Biochemist: What kind of surface does the binder cover on this DUF596 domain-containing protein?

The target sequence is: MIYISEKVKKEMLETSKNLWLSALFSAVSSYCVGINFEQHKEIFFQLIKEALDADLIKFIPPNGIWYEGYDIWDVSSDEIVAYLRDNFPKDATDELDEDVNLYFYITAPAVLWRQDDGSYYGS

The starting design, a 79-residue minibinder, is: MRELVLAFLRSVGRRQQRFKMPRRDQERLRQAYQDVEAGRSSPLSALDVVEEILDRFGQEKLAQAARILRGRVEEEERQ

Predicted starting complex, target first:
Amino acid sequence: MIYISEKVKKEMLETSKNLWLSALFSAVSSYCVGINFEQHKEIFFQLIKEALDADLIKFIPPNGIWYEGYDIWDVSSDEIVAYLRDNFPKDATDELDEDVNLYFYITAPAVLWRQDDGSYYGS
Amino acid sequence: MRELVLAFLRSVGRRQQRFKMPRRDQERLRQAYQDVEAGRSSPLSALDVVEEILDRFGQEKLAQAARILRGRVEEEERQ
């Protein structure tokens, strides 16, 4: 397991704020040089768990319909992370995999980033 | 593949405000979604609409996802 300082974790989240969830995934590979893909995924999910627990992010519910707006998915951070893990393409071996692209832009629930006024803004 | 195309249109549609999408394009996306959902149009027709819109906004990551999805829909239809 690779040690990651709190400063580096904070930087990865800050550089990804208000962007697509895929930006956070890319930040992991940029800041954590030399990791393999399994480590890449685990660090990514760890960051999501910590960001959820710190109220830095929320998610909309999966499979929402066109006009529901930004409902907040009101379940535990463990349940959200489990969903994200379970739906991550299991056969993918690198971040350029086509299924990983479809995961981040089509099937994964949208991340909502906490704003200074306490509201959440969707990517 | 029909359901994945519908999910894609929902993904783009949820971001209409962030993209500052013109109202006419918002209506075109909505109509394309409803037409595929109702069985009036093929998923390829909806992809035509969404790709045209995404090209105008320079949304390369979504446009790439659309091209991947189109290839898979076309492959499925050949089988």
């Amino acid at each position: 397991m690779i040690y990651i300082s709190e400063k580096v974790k904070k930087e990865m989240l800050e550089t990804s704020k208000n962007l697509w969830l895929s930006a956070l995934f890319s930040a992991v590979s940029s800041y954590c040089v030399g990791i393999n893909f399994e480590q890449h995924k685990e660090i990514f999910f760890q960051l999501i768990k910590e960001a959820l627990d710190a109220d830095l992010i929320k998610f909309i519910p999966p499979n929402g319909i066109w006009y529901e707006g930004y409902d907040i998915w009101d379940v535990s951070s463990d349940e959200i992370v489990a969903y994200l893990r379970d739906n991550f393409p299991k056969d993918a071996t690198d971040e350029l995999d086509e299924d990983v692209n479809l995961y981040f832009y089509i099937t994964a629930p949208a991340v909502l980033w906490r704003q200074d006024d306490g509201s959440y803004y969707g990517s | 593949m029909r359901e994945l195309v519908l999910a894609f249109l929902r993904s783009v549609g949820r971001r209409q405000q962030r993209f500052k999408m013109p109202r006419r394009d918002q209506e075109r996306l909505r109509q394309a979604y409803q037409d595929v959902e109702a069985g009036r149009s093929s998923p390829l027709s909806a992809l035509d609409v969404v790709e045209e819109i995404l090209d105008r906004f320079g949304q390369e990551k979504l446009a790439q996802a659309a091209r991947i999805l189109r290839g898979r829909v076309e492959e499925e239809e050949r089988q």

Structural biologist: The target offers a helical patch where hydrophobic Leu102, Tyr105 and Ile106 adjoin acidic Glu98 and Asp99, along with Trp20, Trp66 and the terminal Ser123. Binder helix 4 lies along the patch, helix 2 meets target Trp66, and helix 1 reaches from the patch to target Ser123. The structures are computed rather than measured, and so is every effect we discuss.

Biochemist: The starting design is our reference until a step improves on it. What do the binder mutations S11L and P43M do?

Structural biologist: They are expected to reduce affinity. Binder Ser11, in helix 1, hydrogen-bonds to the backbone of target Tyr105, whereas leucine has no hydroxyl and only grazes that residue. Binder Arg10 gains contact with target Trp66, and position 43, in helix 3, has no lasting contact either way. The lost bond may matter, but the two mutations aren't separated.

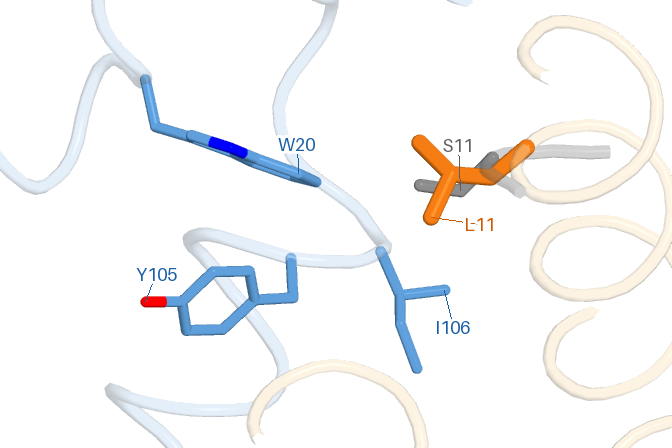
S11L, with the old side chain gray, the new one orange, and target Trp20, Tyr105 and Ile106 blue. The close-ups each come from a single predicted structure, whose polar contacts are dashed; the discussion ignores those that don't recur across predictions.

Biochemist: What about F19E with A65Q?

Structural biologist: That pair is expected to reduce affinity too. Binder Phe19, in helix 1, has no stable target contact, while Ala65, in helix 4, brushes target Asn101, Leu102 and Tyr105. Glutamine might crowd them, but the variant can't be placed reliably, so that is conjecture.

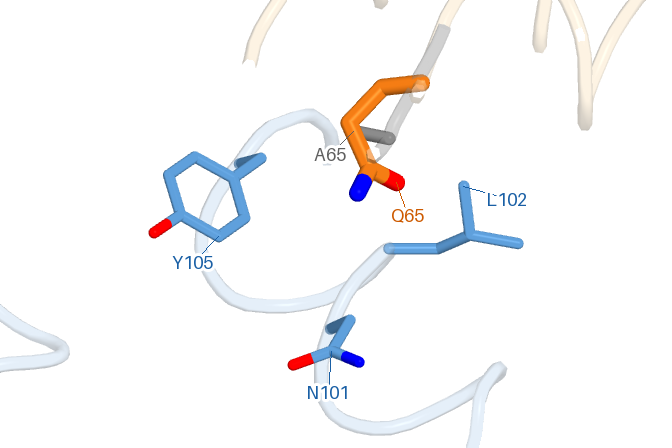
A65Q beside target Asn101, Leu102 and Tyr105.

Biochemist: And S11W alone?

Structural biologist: Reduced affinity is expected. Tryptophan rests against target Trp20 and Tyr105, and binder Arg10 and Leu69 gain contacts, but the backbone hydrogen bond disappears. I infer that the small hydroxyl group suits this spot better than extra hydrophobic surface.

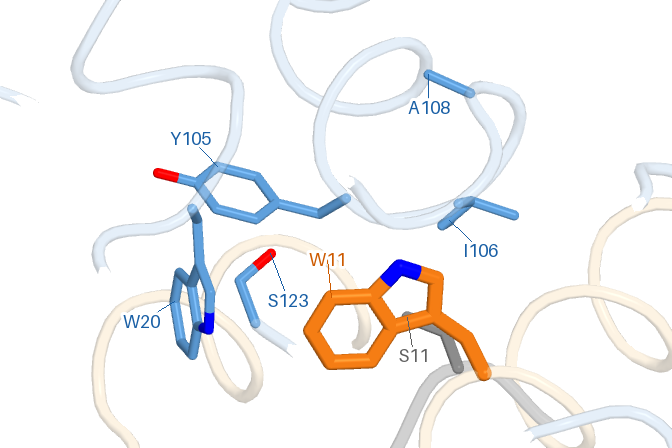
S11W among target Trp20, Tyr105 and Ile106.

Biochemist: How do F8Y and R72M fare?

Structural biologist: Together they are expected to reduce affinity. Either ring at binder position 8, in helix 1, lies against target Ile106. In helix 4, methionine keeps Arg72's contact with target Leu102 but cannot form its salt bridges to Glu98 and Asp99. Other contacts shift as well, so the cause isn't isolated.

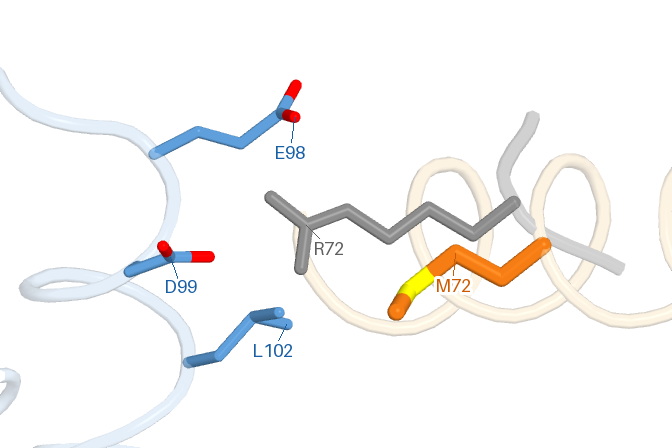
R72M with target Glu98, Asp99 and Leu102.

Biochemist: What happens with R10K and S11F?

Structural biologist: This step is expected to reduce affinity sharply. Binder Arg10, in helix 1, only skims target Gly64, Ile65 and Trp66, and lysine keeps its charge. Phenylalanine removes the binder's Ser11 hydroxyl again, a plausible cost, though there is no dependable pose to check.

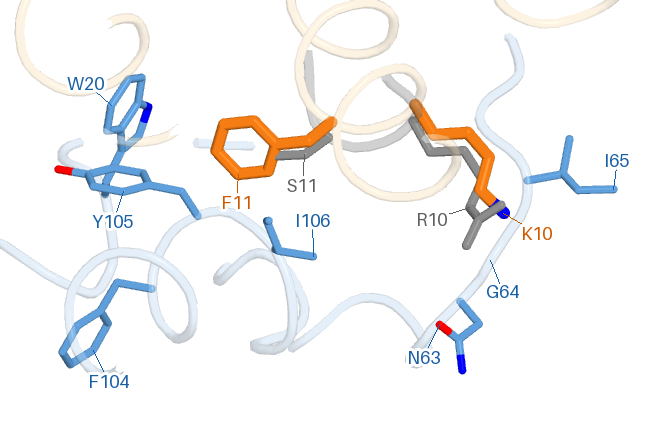
S11F and R10K near target Trp20, Gly64, Ile65 and Tyr105.

Biochemist: And L62I with R72N?

Structural biologist: Predicted affinity is about the same, so the reference stays. Isoleucine, in helix 4, preserves leucine's packing against target Trp20 and Tyr105. Asparagine loses the salt bridges, while binder Arg10 and Gln16 gain contacts with target Trp66, and binder Phe19 with target Trp20. Those may compensate; at least here, the bridges appear dispensable.

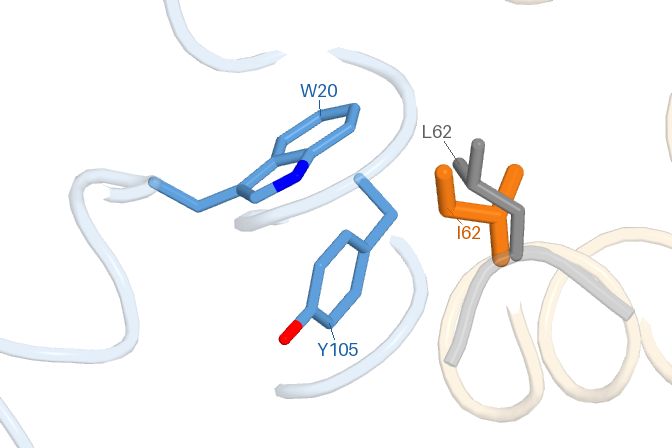
L62I beside target Trp20 and Tyr105.

Biochemist: What does R30W do?

Structural biologist: It is expected to leave affinity essentially unchanged. Binder Arg30, in helix 2, leans on target Trp66, and tryptophan extends that contact to Ile65 and Tyr67. The contacts don't explain why the wider footprint earns nothing.

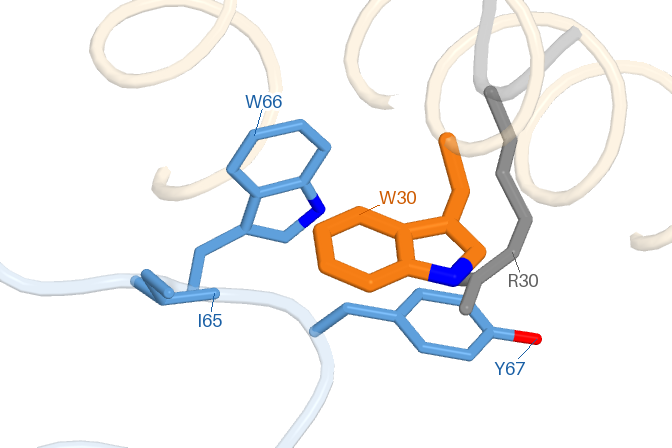
R30W with target Ile65, Trp66 and Tyr67.

Biochemist: How about L69R?

Structural biologist: A large reduction in affinity is expected. Binder Leu69, in helix 4, only lightly touches target Ile106, yet with arginine the binder's placement becomes uncertain. A long, charged side chain may fit poorly beside this hydrophobic patch.

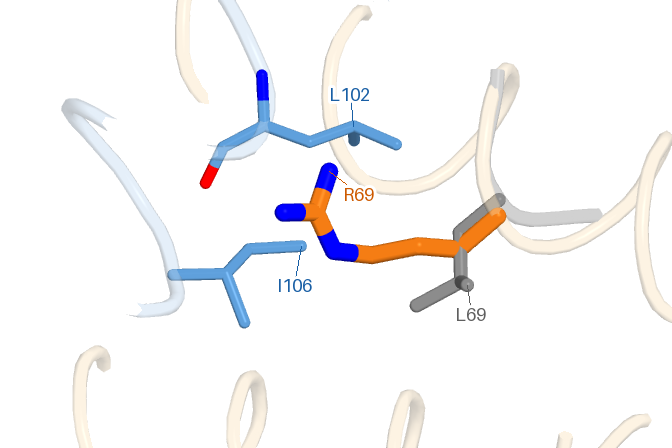
L69R, overlaid on the reference pose, near target Leu102 and Ile106.

Biochemist: And L69Y at the same position?

Structural biologist: It too is expected to reduce affinity greatly, again leaving no reliable pose. Tyrosine is uncharged, so charge can't explain both results. Both replacements are larger and more polar than leucine, which may disturb the approach to target Ile106 or the binder's own packing.

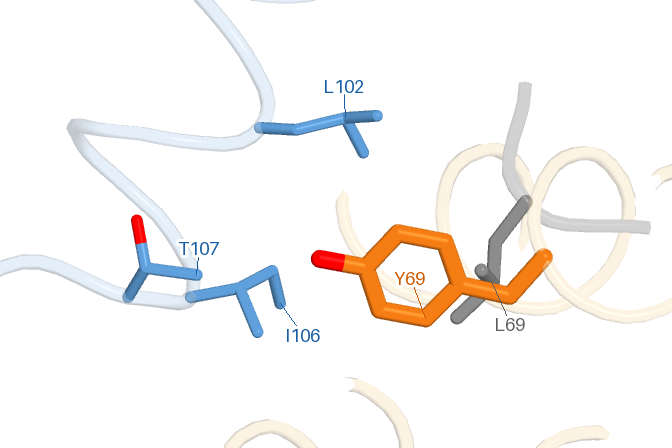
L69Y near target Leu102, Ile106 and Thr107.

Biochemist: What comes of R10V and R18L?

Structural biologist: No real change in affinity is expected. Valine settles against target Ile65 and Trp66, which binder Arg10 only skims. Further along helix 1, leucine meets target Ser123 as binder Arg18 does. Neither mutation is kept.

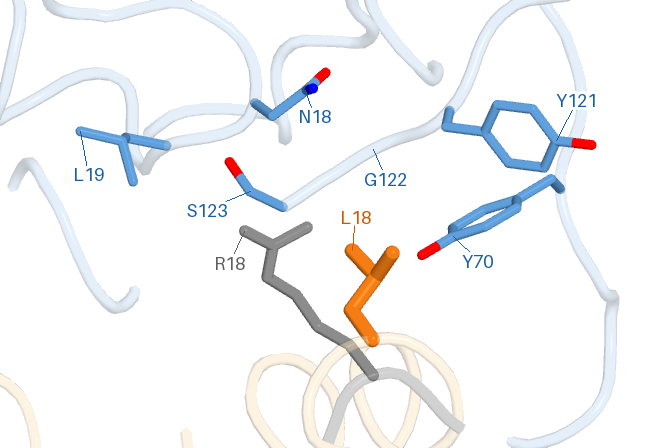
R18L beside target Tyr121, Gly122 and Ser123.

Biochemist: What about L62Y with I68K?

Structural biologist: They are expected to reduce affinity severely. In helix 4, binder Leu62 sits against target Trp20 and Tyr105, and binder Ile68 against target Glu98, Asn101 and Leu102. Added bulk or charge could spoil that packing, but the variant's pose is too uncertain to tell.

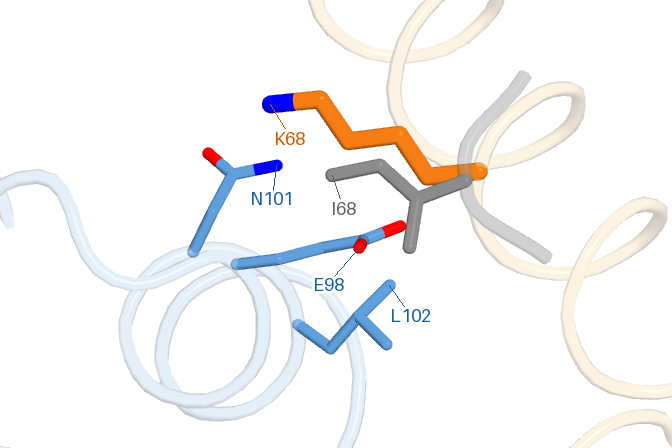
I68K with target Glu98, Asn101 and Leu102.

Biochemist: And F8W with I68H?

Structural biologist: Again, affinity is expected to be much reduced, and the new contacts can't be trusted. Tryptophan enlarges the ring facing target Ile106, while histidine puts a polar ring where isoleucine meets target Leu102. Either could be responsible.

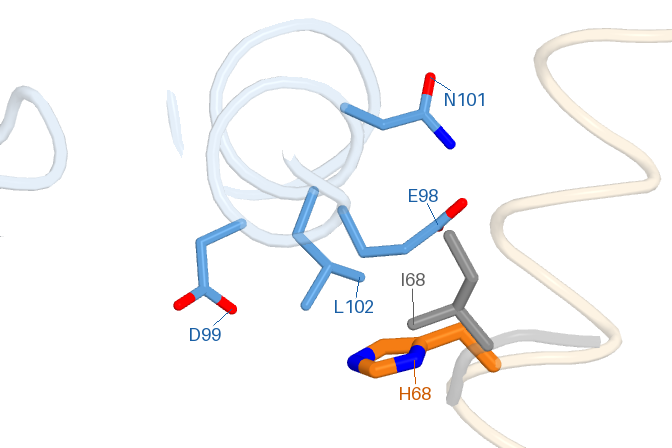
I68H near target Glu98, Asp99, Asn101 and Leu102.

Biochemist: How do R14E and R18E fare?

Structural biologist: They are expected to enhance affinity, and both enter the reference. In helix 1, binder Arg14's backbone hydrogen bond to target Tyr70 gives way to glancing contacts, while binder Glu18 still meets target Ser123. Elsewhere, binder Arg10 gains packing against target Asn63 and Trp66, and binder Gln16 hydrogen-bonds to that tryptophan as binder Arg30 leaves it. Similar shifts accompany steps that bring no benefit, so the contacts don't fully explain this one.

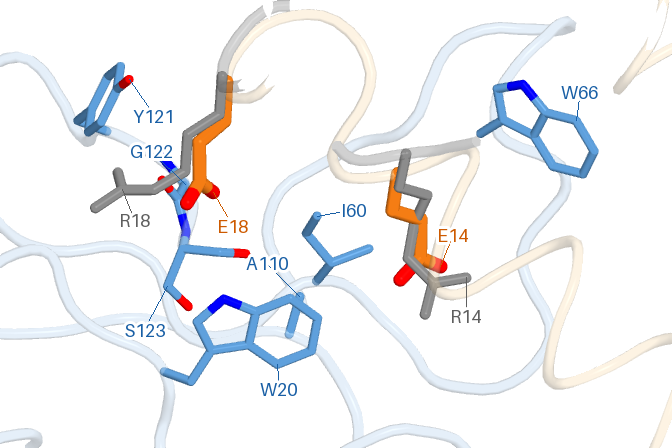
R14E and R18E with target Trp20, Trp66, Tyr121 and Ser123.

Biochemist: What does A65S do on that background?

Structural biologist: This mutation is expected to enhance affinity and is carried forward. Binder Ala65 now rests on target Ile106; serine retains that contact and adds a hydrogen bond to target Asn101. The hydroxyl probably satisfies a polar partner at the hydrophobic patch's edge while adding little bulk.

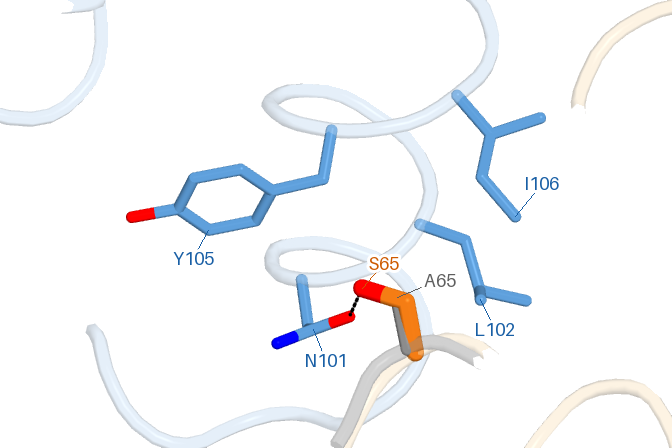
A65S among target Asn101, Leu102, Tyr105 and Ile106.

Biochemist: And E18R with Q34V?

Structural biologist: Enhanced affinity is expected, making this the reference. Binder Glu18 hydrogen-bonds to target Trp20. The restored arginine instead bonds to the backbone of target Gly122 and lies along Tyr121, still touching Ser123. In helix 2, valine loses binder Gln34's hydrogen bond to target Tyr67 but stays against the ring. Binder Arg10 also gains a hydrogen bond to target Asn63. Neither mutation can take sole credit.

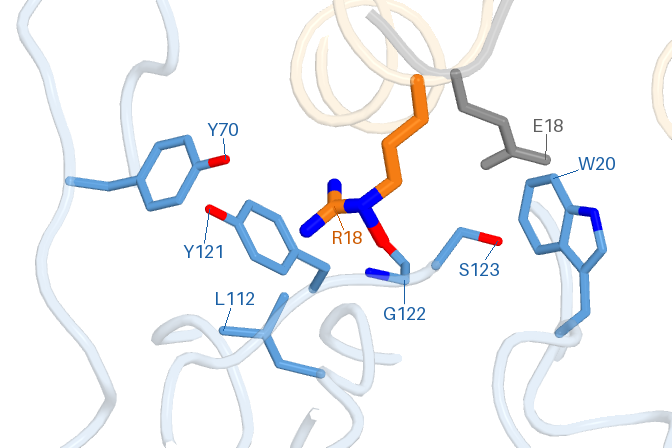
E18R beside target Trp20, Tyr121, Gly122 and Ser123.

Biochemist: What about L9F and V34L?

Structural biologist: Affinity is expected to hold about level, and the reference stands. In helix 1, phenylalanine meets target Trp66 more fully than binder Leu9 does. However, binder Leu34 scarcely reaches target Tyr67, and binder Leu62 loses target Tyr105, so gains and losses may cancel.

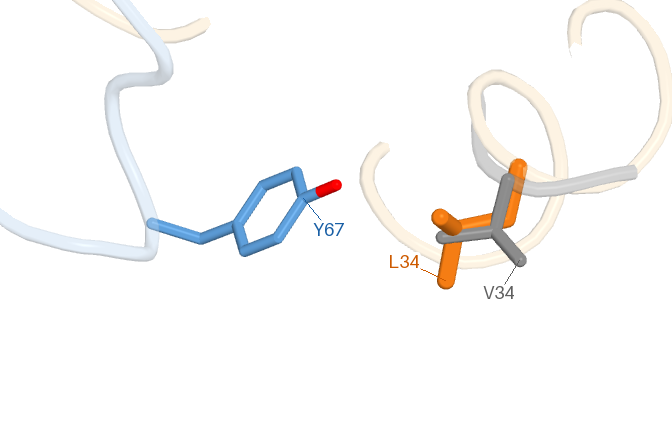
V34L next to target Tyr67.

Biochemist: How do F8I and R18L fare?

Structural biologist: The pair is expected to reduce affinity substantially. Isoleucine still contacts target Ile106, and leucine still contacts target Tyr121 and Ser123, but the bond to Gly122 is gone. Binder Ser11 and Val34 also lose their packing against target Ile106 and Tyr67, respectively. Since Leu18 is tolerated alongside R10V in the starting binder, the cost may come from losing the Phe8 ring or from arginine's role in this background.

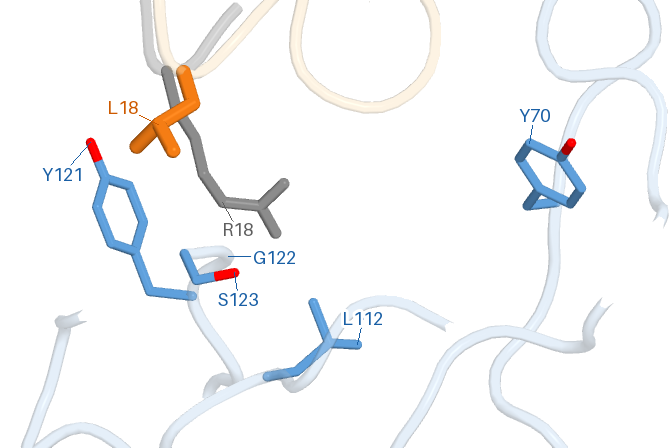
R18L with target Tyr70, Tyr121, Gly122 and Ser123.

Biochemist: And L9D with R72N?

Structural biologist: A steep reduction in affinity is expected, with no trustworthy pose. Binder Leu9 only brushes target Trp66, while asparagine cannot make binder Arg72's salt bridges to target Glu98 and Asp99. R72N is tolerated alongside L62I, so I suspect aspartate disrupts hydrophobic packing around helix 1, though the backgrounds differ.

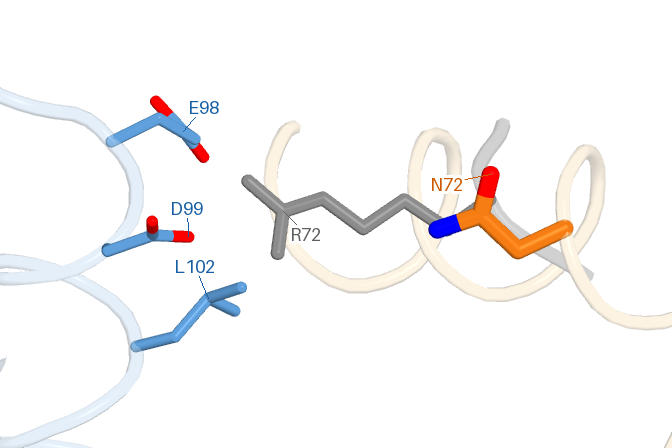
R72N near target Glu98, Asp99 and Leu102.

Biochemist: Which design comes out best overall?

Structural biologist: The one carrying R14E, Q34V and A65S, with position 18 back to arginine. Its modelled interface is confident, and the combination is expected to enhance affinity greatly over the start.

Its sequence is: MRELVLAFLRSVGERQQRFKMPRRDQERLRQAYVDVEAGRSSPLSALDVVEEILDRFGQEKLAQSARILRGRVEEEERQ

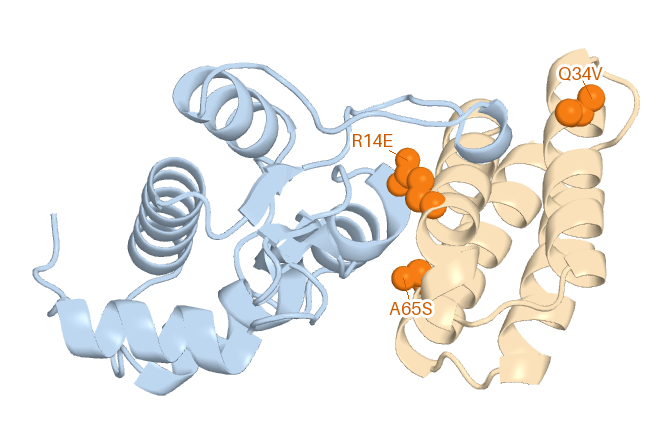
The final complex, with the target pale blue, the binder pale orange, and side chains that differ from the start as orange spheres.

Biochemist: So what does this target want from a binder?

Structural biologist: The predictions favor closely fitted hydrophobic side chains interspersed with small hydrogen-bonding ones. Binder Phe8, Leu62 and Ile68 cover target Ile106, Trp20, Tyr105 and Leu102, with isoleucine tolerated at binder position 62. Single mutations give the clearest preferences: serine at 11 for the target's Tyr105 backbone, serine at 65 for target Asn101, and leucine at 69.

Around that center, binder Arg18 engages the target's terminal residues, and binder Arg72 pairs with target Glu98 and Asp99, although it isn't always needed. Binder Arg15 lies against target Trp20, and binder Lys61 against target Tyr105. The target's Trp66 and Tyr67 region is covered by binder Arg10, Gln16, Leu29, Arg30, Tyr33 and Val34, and added aromatic contact there brings no predicted gain.

In the binder, the predictions argue against bulky residues at 11 and larger, more polar ones at 69. Less certainly, because those mutations come in pairs, they disfavor replacing Phe8, putting polar residues at 68, or placing an acid at 9.